Researcher: The target is human TATA box-binding protein-like 1: MDADSDVALDILITNVVCVFRTRCHLNLRKIALEGANVIYKRDVGKVLMKLRKPRITATIWSSGKIICTGATSEEEAKFGARRLARSLQKLGFQVIFTDFKVVNVLAVCNMPFEIRLPEFTKNNRPHASYEPELHPAVCYRIKSLRATLQIFSTGSITVTGPNVKAVATAVEQIYPFVFESRKEIL

The starting nanobody, numbered sequentially, is: EVQLVESGGGVVQPGGSLRLSCAASGFTLSERVMYWYRQAAGIERELIAYIATDGSTYYVDSVKGRFTISRDNSENTMYLQMNSLRAEDTGLYYCARLNPRIGRRSSRSGDFLHWGQGTLVTVSS

Modeller: The structures and binding effects here are all computed predictions, not measurements.

Researcher: What does H114->T do in the binder's CDR3?

Modeller: It ranks slightly higher and becomes the working design. Histidine rests against target S5, whereas threonine has no steady partner, so the contacts don't explain the gain.

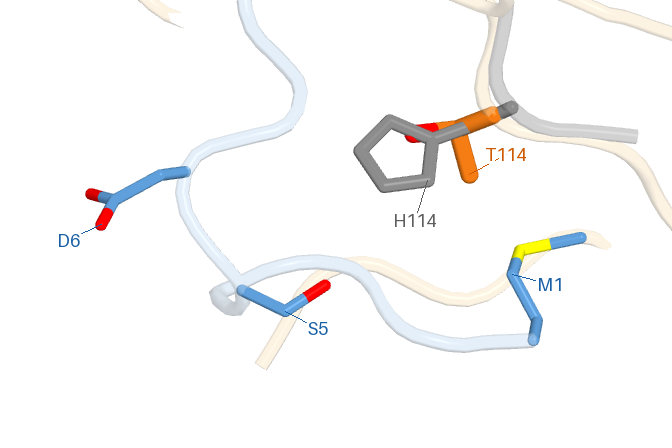
H114->T, with the old side chain gray, the new one orange, and target M1, S5 and D6 blue. Each close-up shows one of several predicted models, with close polar atoms joined by dashes; some don't hold up in repeat predictions, and the text doesn't count them.

Researcher: And F112->M, in the same loop?

Modeller: Predicted binding is reduced, so F112 stays. Its ring covers a largely hydrophobic patch formed by target V7, A8, L9, P112 and Y175. Here methionine reaches only L9 and P112, and the lost coverage probably outweighs new hydrogen bonds elsewhere.

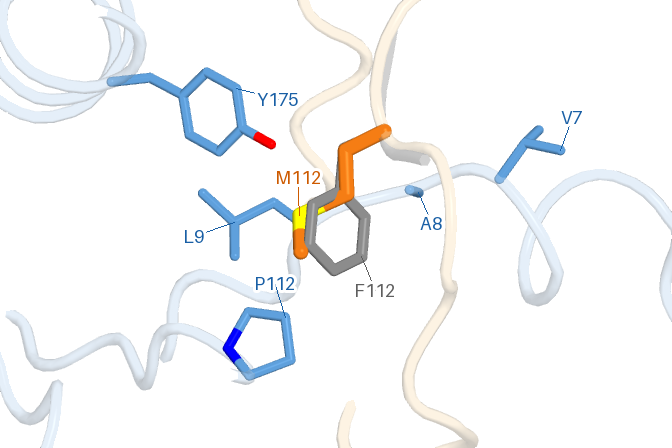
F112->M beside target V7, A8, L9, P112 and Y175.

Researcher: How does Y35->G in CDR1 fare?

Modeller: It ranks far worse and is dropped. The tyrosine hydrogen-bonds to the backbone of target E172 and leans on P176. With glycine, the binder cannot be placed reliably, which suggests that this side chain helps anchor it.

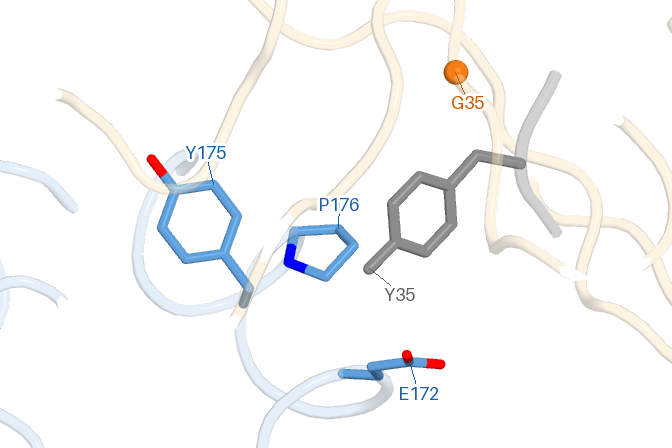
Y35->G with target E172, Y175 and P176.

Researcher: What about V33->H, also in CDR1?

Modeller: That design is far less likely to bind, by the model, so valine stays. Valine fits against helical target residues E172 and Q173, and its backbone hydrogen-bonds to E172. The larger, more polar histidine may not fit there, though it yields no trustworthy arrangement to inspect.

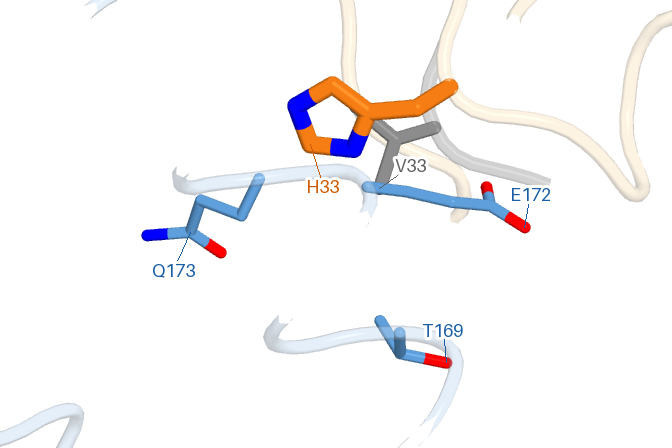
V33->H near target T169, E172 and Q173.

Researcher: What happens with P100->I in CDR3?

Modeller: The modelled interaction gets stronger, and the substitution is kept. Proline only grazes target L9, I11 and E172. Isoleucine settles against I11 and E172, and its backbone hydrogen-bonds with target D2. Replacing proline frees a backbone NH and relaxes the loop's geometry, so both backbone and side chain may contribute.

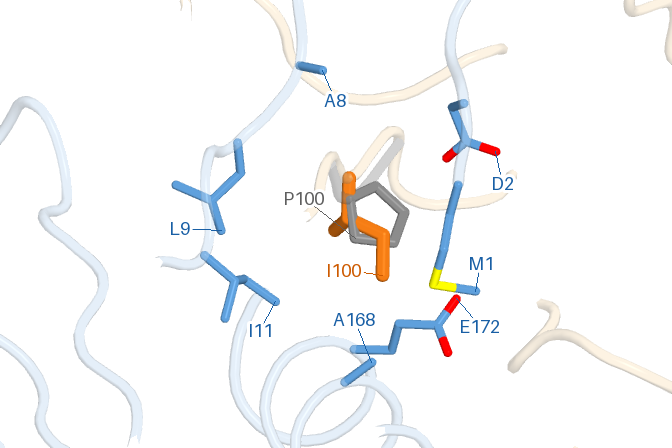
P100->I among target residues including D2, L9, I11 and E172.

Researcher: What comes of R101->K + F112->Y, both in CDR3?

Modeller: They rank about level with the working design, and neither is kept. Lysine loses arginine's hydrogen bonds to the backbone of target D2 and A3, but preserves the backbone pairing with the target strand at L9 and I11. Tyrosine covers the same patch as phenylalanine, as suits a similar ring.

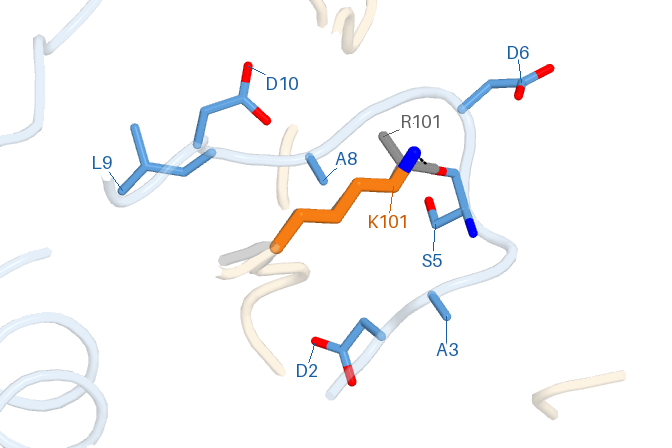
R101->K with target residues including D2, A3, S5 and L9.

Researcher: And T53->V + R101->M, in CDR2 and CDR3?

Modeller: Predicted binding is essentially unchanged, so the working design stands. Valine, like threonine, only skims target K165 and T169. Methionine gives up arginine's contacts with target D2, A3, S5 and A8, yet still pairs with L9 and I11. That suggests the backbone matters most at binder position 101.

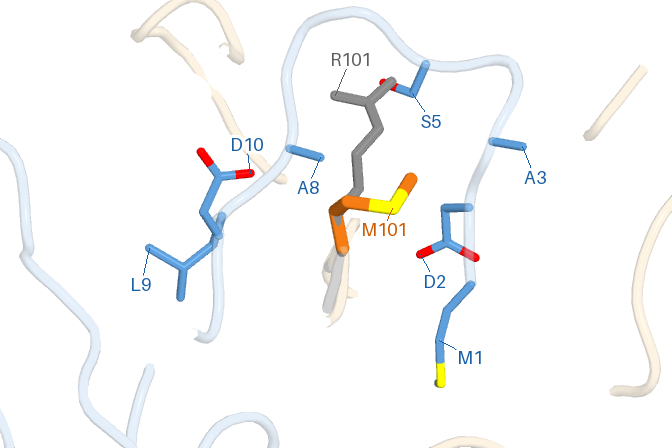
R101->M near target D2, A3, S5, A8 and L9.

Researcher: What does S109->Q do in CDR3?

Modeller: It ranks about the same and is left out. Serine sits against target P112, while the longer glutamine only brushes V7 and P112. The serine contact appears to contribute little.

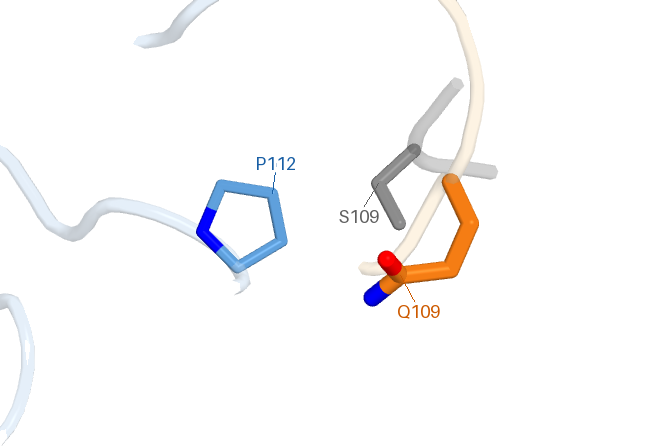
S109->Q beside target P112.

Researcher: How about Y50->E + I100->M, in CDR2 and CDR3?

Modeller: The modelled interaction is about as strong as before, and neither is adopted. Glutamate still lies against target Q173 and F177 but lacks tyrosine's hydrogen bond to Q173. Methionine retains contact with target I11 and E172 and adds A168, while losing the backbone-to-backbone bond with D2. This step cannot separate two harmless substitutions from two that offset each other.

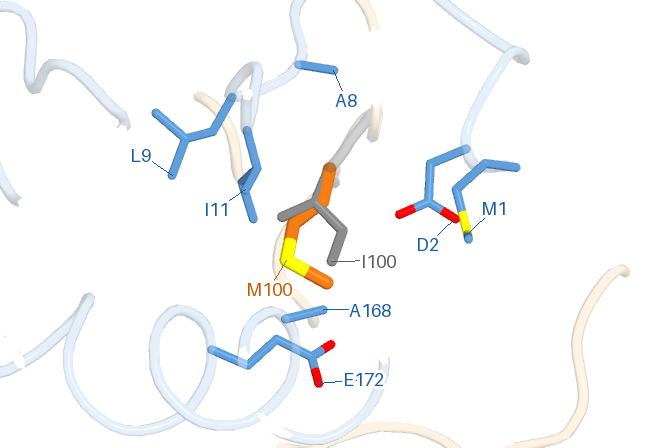
I100->M with target residues including D2, I11, A168 and E172.

Researcher: What is the effect of I102->L in CDR3?

Modeller: The ranking hardly moves, so isoleucine remains. Both side chains meet target I11 and I13, and leucine also reaches M1 and V164. Either branched hydrophobic residue seems to suit this nonpolar surface.

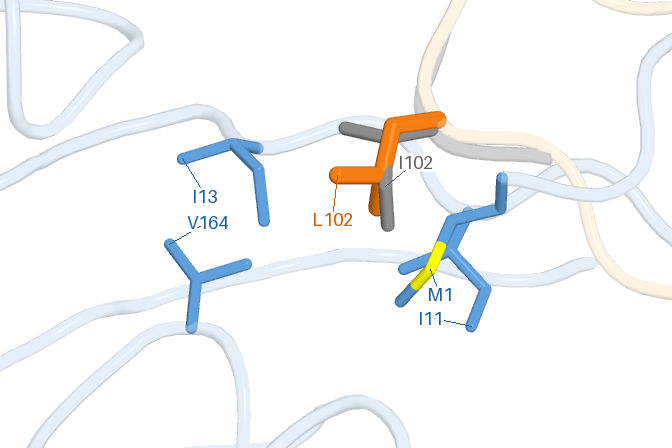
I102->L against target M1, I11, I13 and V164.

Researcher: And R104->K, further along the loop?

Modeller: Predicted binding holds roughly steady, and lysine is not taken up. Arginine rests on target L12, whereas lysine keeps the positive charge but makes only glancing contact with D10 and I11.

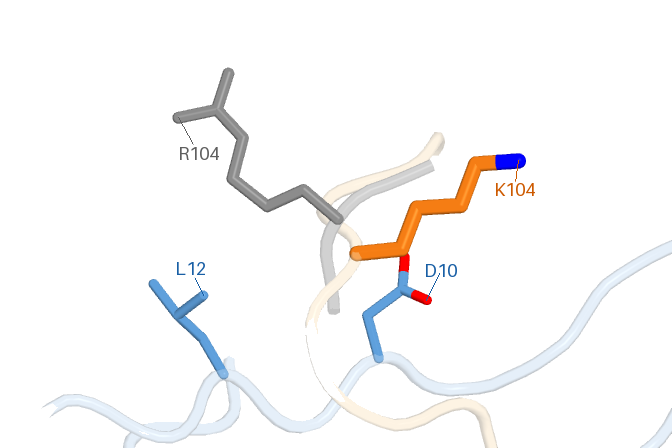
R104->K beside target D10 and L12.

Researcher: What about R104->V instead?

Modeller: It too ranks about the same, leaving arginine in place. Valine trades contact with target L12 for contact with D10. Together, these steps suggest that binder position 104 needs neither a long side chain nor a positive charge.

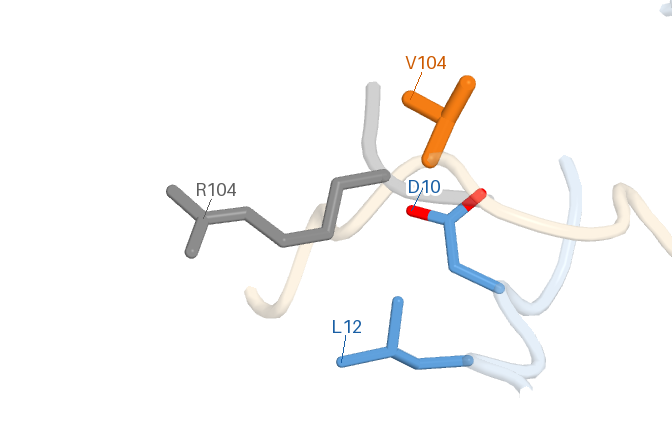
R104->V beside target D10 and L12.

Researcher: How does R97->K + R101->Y in CDR3 turn out?

Modeller: The pair ranks slightly better and joins the working design. Lysine preserves arginine's salt bridge to target D2. Tyrosine keeps the backbone pairing with target L9 and I11 but sheds the contacts with D2, A3, S5 and A8. Elsewhere, binder N99 now touches target D2, and binder R105 hydrogen-bonds to the backbone of target S5. The target's N-terminal loop may settle a little better, but neither substitution can be credited alone.

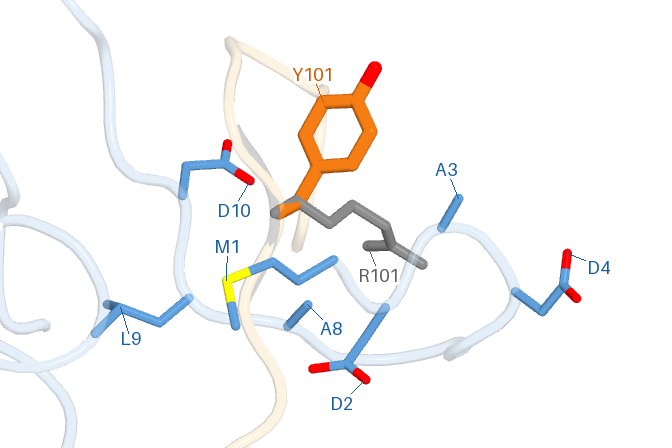
R101->Y with target residues including D2, A3, A8 and L9.

Researcher: What happens with R32->K + F112->M, in CDR1 and CDR3?

Modeller: The design is about as likely to bind, by the model, and neither is carried forward. Lysine loses arginine's contact with target M1 but maintains the salt bridges to D2 and E172. Methionine loses target V7 yet holds A8, L9, P112 and Y175. That is fuller coverage than it managed earlier, which may explain why it is tolerated here, although both the working design and the accompanying substitution differ.

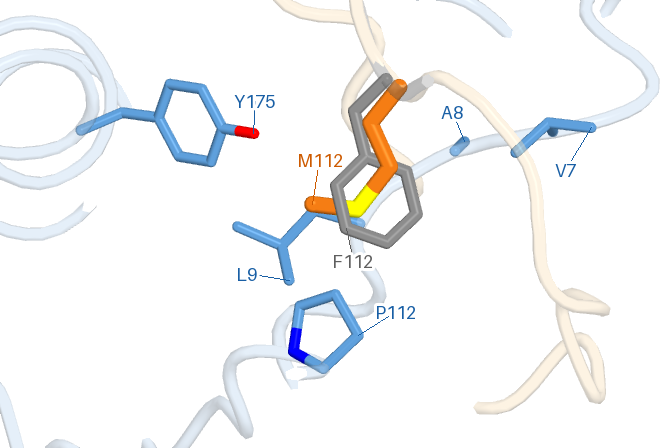
F112->M amid target V7, A8, L9, P112 and Y175.

Researcher: Which design is best overall?

Modeller: The one carrying R97->K + P100->I + R101->Y + H114->T, which ranks far higher than the start and has a confidently predicted interface. Its sequence is: EVQLVESGGGVVQPGGSLRLSCAASGFTLSERVMYWYRQAAGIERELIAYIATDGSTYYVDSVKGRFTISRDNSENTMYLQMNSLRAEDTGLYYCAKLNIYIGRRSSRSGDFLTWGQGTLVTVSS

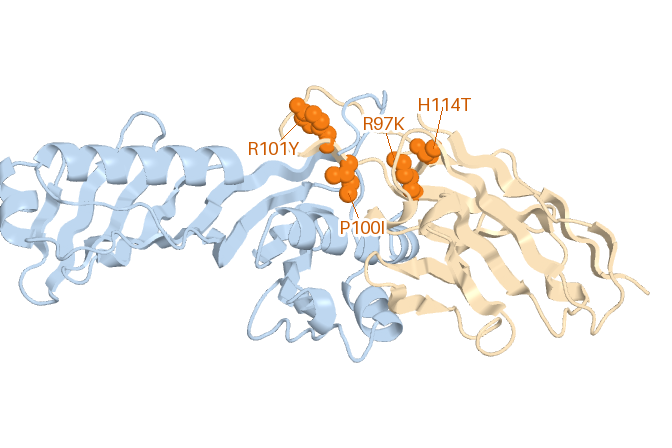
The whole final complex, with the target pale blue, the binder pale orange, and side chains that differ from the start as orange spheres.

Researcher: What does this target want from a binder?

Modeller: The predictions favor a CDR3 whose backbone, at positions 99, 101 and 103, pairs with the target strand at L9 and I11. The side chain at 101 can vary while that pairing holds. Around it, they favor hydrophobic binder residues: isoleucine or perhaps methionine at 100, isoleucine or leucine at 102, and an aromatic ring at 112 to cover the patch around target L9 and Y175.

On the target's helical surface around E172 to F177, they favor the binder's compact V33 and aromatic Y35, with L47, Y50 and Y58 lying against target F177. Positive side chains at binder 32 and 97 complement target D2, and 32 also reaches E172. Binder positions 104 and 109 look permissive.

The binder choices to avoid, by these predictions, are glycine at 35, histidine at 33, proline at 100, and a side chain at 112 that leaves much of its patch uncovered.